User: The target is diguanylate cyclase from Planktothrix agardhii.
Target sequence: MKKSSKSLILCDIDHFKIYNDTYGHQAGDHCLKAVAQAIRDMVRRPGDMVARYGGEEFVIVLPQTDAKGAMYIAESVRENINALALPFKTDKLPNRRVPIITISLGVATAIPGVDAINIETLFSATDQALYKAKRNGRDQVKLSSFLRFQY
Starting minibinder: MKEALKELVELLEELEEDIDVDDITIDEFKKKLRKIVRKVMKAYGANPDDFDFDLKDIKKKGGGGKRRYLLIAIIAVKFSFSDFLEKRKQ

In silico complex, binder last:
């Protein structure tokens, strides 16, 4: 009974362009390094991988990981980055709950043998979940409702 | 098994860090990916010809462009290799 789900997590530093505009690129680079390390601290299995995508986005590649495991990792990453408490004060974001760097994450999982999913579809579903996390207020994780029912 | 997965991840991370997206062609990138996979296969004691991967499903255009393609290609290789190792344990 060796069925192996595979999961992706896409994450994006909330309002990073405003952060760079406020504090300059050296501070932005320091923030990126701190965030990257906080992600890697929660993603330590030998087959797992963290890669940078774009200026402020990261992908987490999780072989042999179901949706529950991937959601646990994504929430652990979000909490670990919040715990960095990297200061982020600006008049341009008056409605934030806390004046710190936060991250939004999208998760999608492919279940082998159940879903006819290629890598492009999995990546797109993960990206859509990230978009929903951002639109729902940022500083959160969303799981794609992906695909036992795809025709 | 664990050693092969760990070595693959290390080499893919090294590739991701070393690569200049603006300077590398997609063909050069594919060559680097194949070289990494073949190196890991040999170290694992397997015939490199027993594993192949196909990148045809990845969109070459759209948001992100070449950077997106390179990342999805790395992800695809990682998942395919993990599936390959799982099947050999059966």
């Amino acid at each position: 009974m060796k069925k192996s789900s595979k999961s992706l997590i896409l994450c994006d530093i909330d309002h990073f362009k405003i952060y760079n505009d406020t504090y300059g690129h050296q501070a932005g680079d320091h923030c990126l390094k701190a965030v990257a390390q906080a992600i890697r601290d929660m993603v330590r299995r030998p087959g797992d991988m963290v890669a940078r995508y774009g200026g402020e986005e990261f992908v987490i590649v999780l072989p042999q990981t179901d949706a529950k495991g991937a959601m646990y990792i994504a929430e652990s990453v979000r909490e670990n980055i919040n715990a960095l408490a990297l200061p982020f004060k600006t008049d341009k974001l008056p409605n934030r709950r806390v004046p710190i760097i936060t991250i939004s994450l999208g998760v999608a999982t492919a279940i082998p043998g159940v879903d006819a999913i290629n890598i492009e579809t999995l990546f797109s579903a993960t990206d859509q979940a990230l978009y929903k996390a951002k639109r729902n207020g940022r500083d959160q994780v969303k799981l794609s409702s992906f695909l036992r029912f795809q025709y | 098994m664990k050693e092969a997965l760990k070595e693959l991840v290390e080499l893919l991370e090294e590739l991701e860090e070393d690569i200049d997206v603006d300077d590398i062609t997609i063909d050069e990138f594919k060559k680097k990916l194949r070289k990494i996979v073949r190196k890991v296969m040999k170290a694992y004691g397997a015939n490199p010809d027993d594993f192949d991967f196909d990148l045809k499903d990845i969109k070459k255009k759209g948001g992100g462009g070449k950077r997106r393609y390179l990342l999805i290609a790395i992800i695809a290789v990682k998942f395919s290799f993990s599936d390959f190792l799982e099947k050999r344990k059966q």

Reply: All structures and binding effects discussed here are computed predictions, not measurements.

User: Is D57G+R68I predicted to outperform the starting design?

Reply: No, it underperforms by a wide margin. Arg68, on the binder's third helix, forms a salt bridge with target Glu120 and rests against Tyr53 and Phe123. Uncharged isoleucine keeps only Tyr53. In the binder's loop, Gly57 gives up aspartate's contact with target Asn118, so either substitution may be costly.

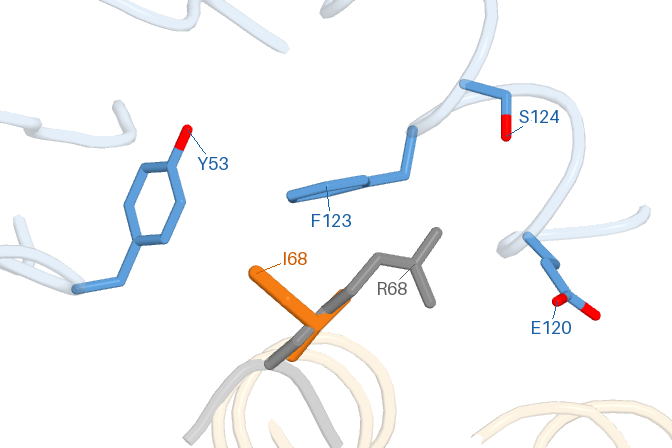
R68I near target Tyr53, Glu120 and Phe123, with the old side chain gray, the new one orange and target residues blue. Only one of the repeated predictions is pictured each time, with dashes for its possible hydrogen bonds; a bond that most other predictions lack is treated as absent in the text.

User: If we swap in R68F+S82V, does the modelled hold change?

Reply: Yes, it weakens. Binder Phe68 preserves the contacts with target Tyr53 and Phe123, but not the salt bridge. Farther along the helix, Val82 adds target Gln64 to serine's contact with Pro63. Nonpolar contact apparently does not make up for the missing charge.

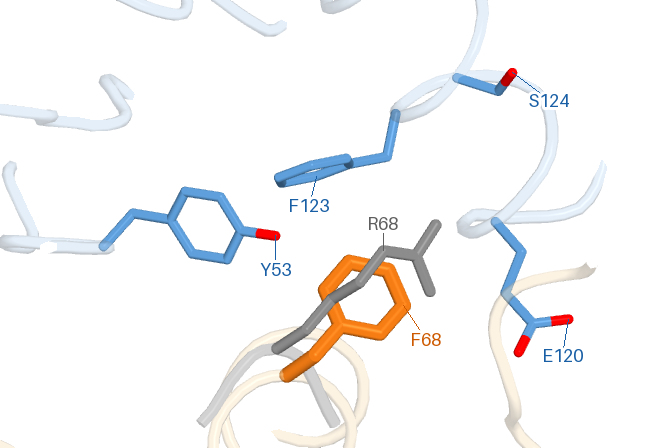
R68F beside target Tyr53, Glu120 and Phe123.

User: Is I75L+E86L computed to be favourable or unfavourable?

Reply: Strongly unfavourable. Binder Ile75 sits mid-helix against a hydrophobic patch of target Leu8, Val59, Val61, Ile119 and Phe123, while Glu86 hydrogen-bonds to target Ser4 and Gln64. Leucine branches differently from isoleucine and cannot make those hydrogen bonds. The candidate has no reliable modelled placement, so its contacts cannot be read.

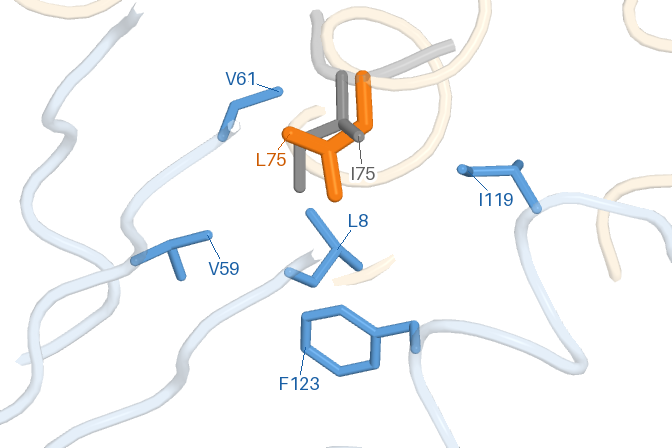
I75L among target Leu8, Val59, Val61, Ile119 and Phe123.

User: Sort E17N+I75V+S82A by prediction: stronger binder, weaker binder or no change.

Reply: Weaker binder. The shorter Val75 retains target Val61 and Phe123 but loses Leu8, Val59 and Ile119, suggesting that it underfills the patch. Binder Ala82 only grazes target Pro63, and Asn17, on the first helix, loses glutamate's faint contact with target Arg40.

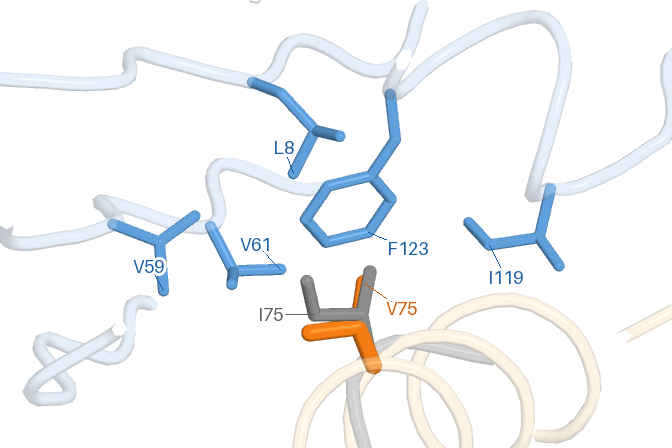
I75V facing target Leu8, Val59, Val61, Ile119 and Phe123.

User: Is I58E+R67Y+D83E expected to beat the baseline?

Reply: No, it falls far short. Binder Tyr67 stays against target Tyr53 and adds a hydrogen bond to Arg52's backbone, while Glu83 preserves the salt bridge to target Lys6. In the loop, Glu58 loses isoleucine's light contact with target Ile119 and Glu120, and neighbouring Lys59 loses its backbone hydrogen bond to Glu120. Repulsion between the glutamates may contribute.

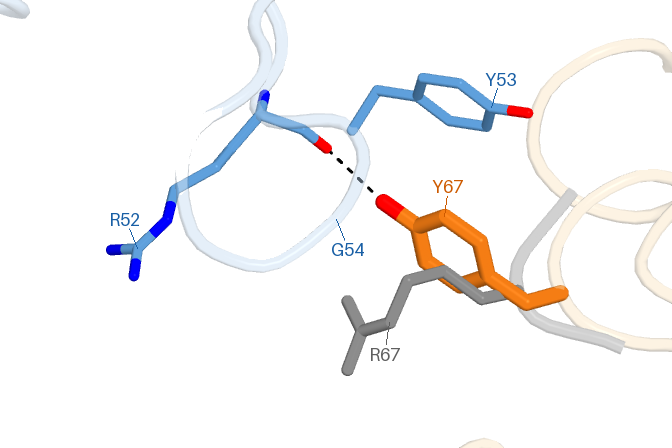
R67Y alongside target Arg52, Tyr53 and Gly54.

User: Does E13M+E86Y alter the predicted grip?

Reply: Yes, it loosens. Binder Glu13 lies against target Met49, whereas methionine only skims Arg40, Met49 and Val50. Tyr86 brushes target Gln64 without glutamate's hydrogen bonds to it and Ser4. That polar edge may suit a carboxylate better than a ring.

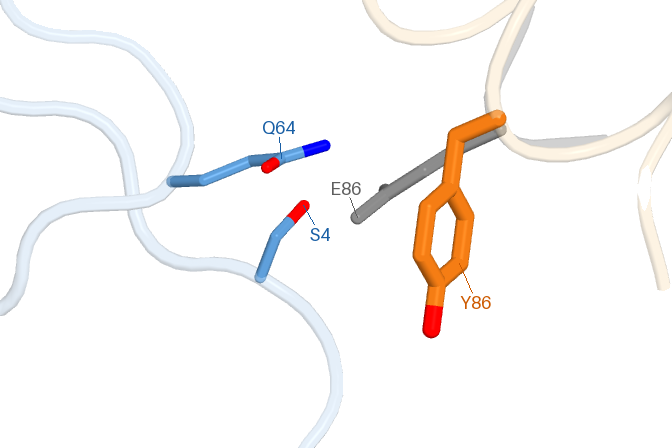
E86Y near target Ser4 and Gln64.

User: Is V9M+R68Q favourable or unfavourable in the model?

Reply: Unfavourable. Val9, on the binder's first helix, touches target Gly47, Asp48 and Met49, while the longer methionine keeps only Gly47. Binder Gln68 hydrogen-bonds to target Tyr53's backbone but loses Phe123 and the Glu120 salt bridge. Each replacement of Arg68 so far removes that bridge, which suggests the charge matters, though none comes alone.

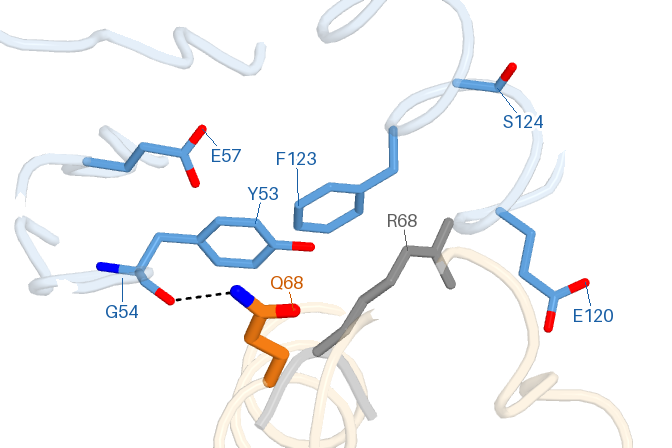
R68Q with target Tyr53, Glu120 and Phe123 nearby.

User: Which predicted bin fits L5R+I72H+K78V: stronger, weaker or unchanged?

Reply: Stronger, and all three substitutions enter the baseline. Binder Ile72 touches target Ile119 and Phe123. Histidine keeps Phe123 and hydrogen-bonds to Tyr53 and Glu120, plausibly suiting the patch's polar rim. Binder Val78 trades lysine's hydrogen bond to target Gly47's backbone for nonpolar contact with Val61. Arg5 touches Gly47 more lightly than leucine does. No substitution can be credited alone.

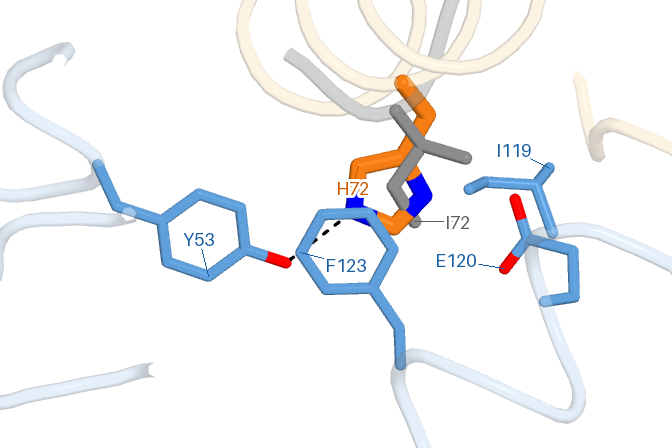
I72H amid target Tyr53, Ile119, Glu120 and Phe123.

User: Is K2W+F79W predicted to outperform this new baseline?

Reply: No, it underperforms. Phe79, on the binder's third helix, nestles among target Lys6, Leu8, Val61, Pro63, Ile119 and Leu122. Tryptophan loses Pro63, and binder Ala76 and Val78 lose target Ile119 and Val61 respectively, so the larger ring may crowd the helix. Trp2 also drops lysine's slight contact with target Pro46.

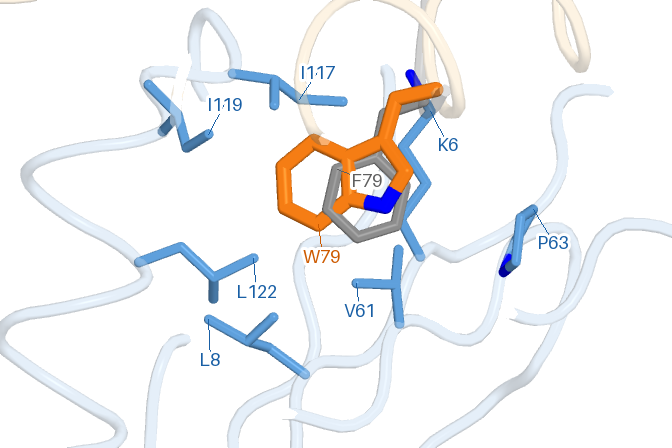
F79W surrounded by target Lys6, Leu8, Val61, Pro63, Ile119 and Leu122.

User: With E16F+K89E, is the binder expected to hold on differently?

Reply: Yes, it holds on better, and both are carried forward. In the baseline, binder Glu16 only grazes target Arg52. Phenylalanine settles against Ala51, and nearby binder Glu13 gains a hydrogen bond to target Val50's backbone. The first helix may sit better along this strand. Binder position 89 makes no lasting contact either way, though an indirect effect is possible.

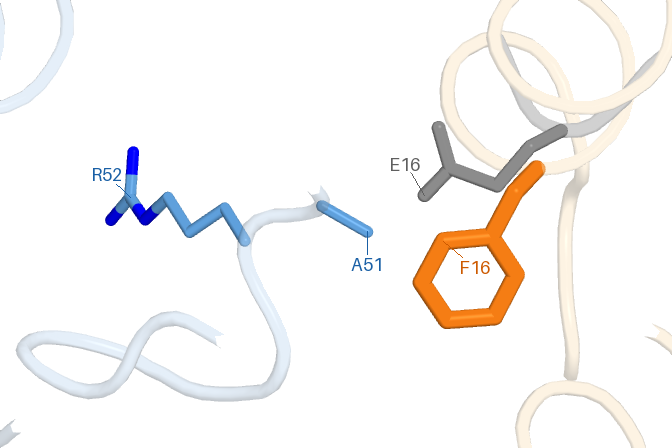
E16F next to target Ala51 and Arg52.

User: Is E13V+I58Y+H72F favourable or unfavourable for predicted binding?

Reply: Neither; it looks neutral, so the baseline stays. Binder Val13 keeps target Met49 but loses the bond to Val50. Phe72 retains target Ile119 and Phe123 while replacing the Glu120 hydrogen bond with simple contact, and Tyr58 reaches Ile119 from the loop. Added nonpolar contact may offset the lost bonds.

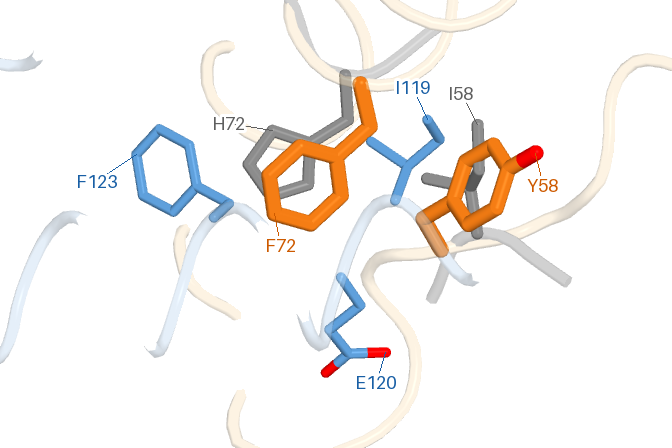
H72F and I58Y near target Ile119, Glu120 and Phe123.

User: Sort I74L+A76F by expected binding: stronger, weaker or no change.

Reply: No change, so neither is kept. On the binder's third helix, Leu74 meets target Met49 just as isoleucine does. Phe76 makes fuller contact with target Ile119 than alanine, without an evident benefit.

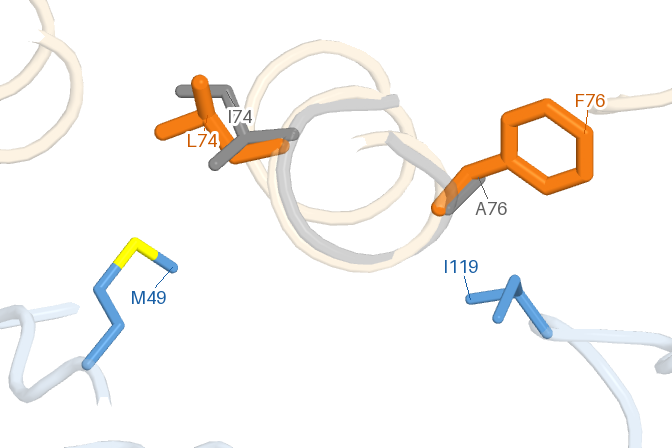
I74L and A76F with target Met49 and Ile119.

User: Is G63N+R67Q+F79L modelled to outperform the baseline?

Reply: No, it is on par and is not adopted. Binder Leu79 keeps target Lys6, Val61 and Pro63 but loses Leu8, Ile119 and Leu122. Gln67 loses arginine's hydrogen bond to target Arg52's backbone, and binder loop position 63 stays off the interface. Gains elsewhere, including binder His72 bonding to target Tyr53, may compensate.

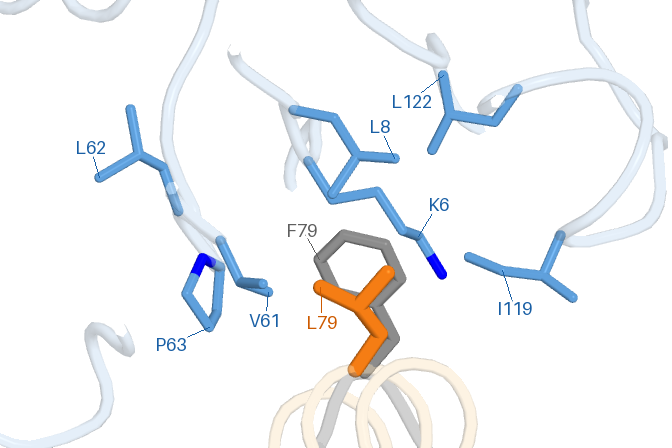
F79L among target Lys6, Leu8, Val61, Pro63, Ile119 and Leu122.

User: Does swapping in E17A+L70F change the computed hold?

Reply: Yes, it improves, and both join the baseline. Neither position, on the binder's first and third helices respectively, touches the target consistently before or after, so direct contacts do not explain the gain. Binder Glu13 gains a salt bridge with target Arg40, and Phe16 reaches target Tyr53, perhaps because the helices settle differently.

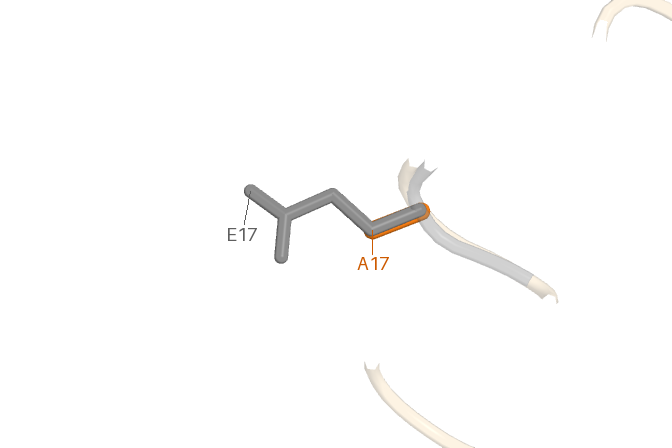
E17A, with no target residue close enough to be drawn.

User: Is E13L+F16L predicted to be favourable or unfavourable?

Reply: Neither; it looks neutral, and the baseline stands. Binder Leu13 keeps target Met49 but loses the Arg40 salt bridge and Val50 hydrogen bond. Leu16 loses phenylalanine's contacts with target Ala51 and Tyr53. Binder His72 regains Tyr53 and Ile58 meets target Ile119, which may balance those losses.

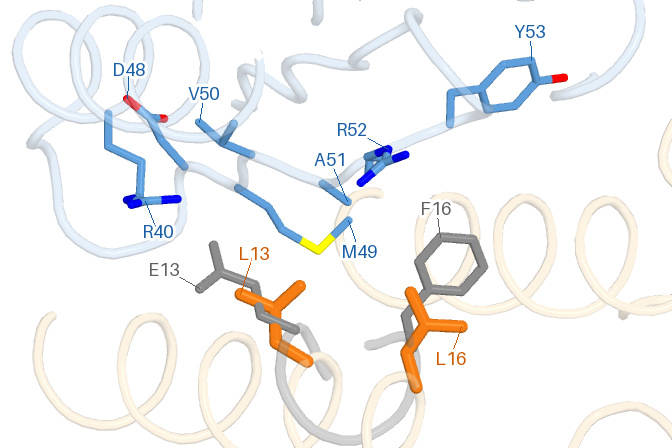
E13L and F16L opposite target Arg40, Met49, Val50, Ala51 and Tyr53.

User: Which design comes out best overall?

Reply: The one carrying L5R+E16F+E17A+L70F+I72H+K78V+K89E. It is predicted to bind far better than the start, with a confidently modelled interface.
Final sequence: MKEARKELVELLEELFADIDVDDITIDEFKKKLRKIVRKVMKAYGANPDDFDFDLKDIKKKGGGGKRRYFLHAIIAVVFSFSDFLEKREQ

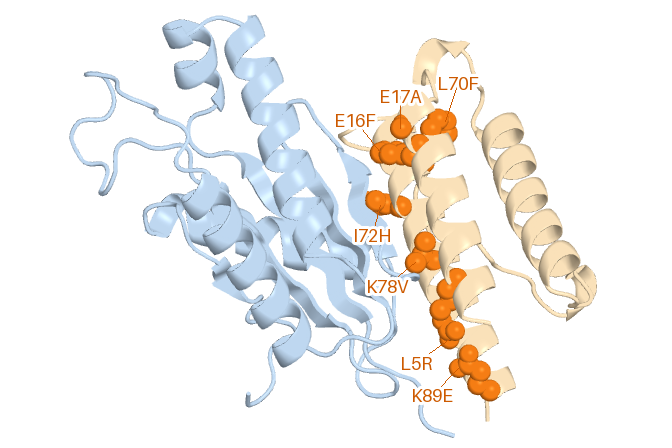
The whole final complex, with the target pale blue, the binder pale orange and side chains that differ from the start as orange spheres.

User: What does this target want from a binder?

Reply: The predictions favour a helix laying hydrophobic side chains across target Leu8, Val59, Val61, Ile119 and Phe123. Binder Leu71, Ile75 and Phe79 form that core, with Val78 beside it. Isoleucine looks best at 75, while 79 tolerates leucine in one combination.

Around the core, they favour polar partners: binder Arg68 and His72 for target Glu120, an acid at 83 for target Lys6, and Glu86 for target Ser4. On the binder's first helix, Val9, Glu13 and Phe16 follow the target from Gly47 to Tyr53, although leucines at 13 and 16 do about as well.

Because the substitutions come in groups, the cautions are inferences. The predictions argue against removing Arg68's charge, shortening or reshaping Ile75, enlarging Phe79 to tryptophan, placing an acid at 58, or replacing Glu86 with a bulky, uncharged side chain.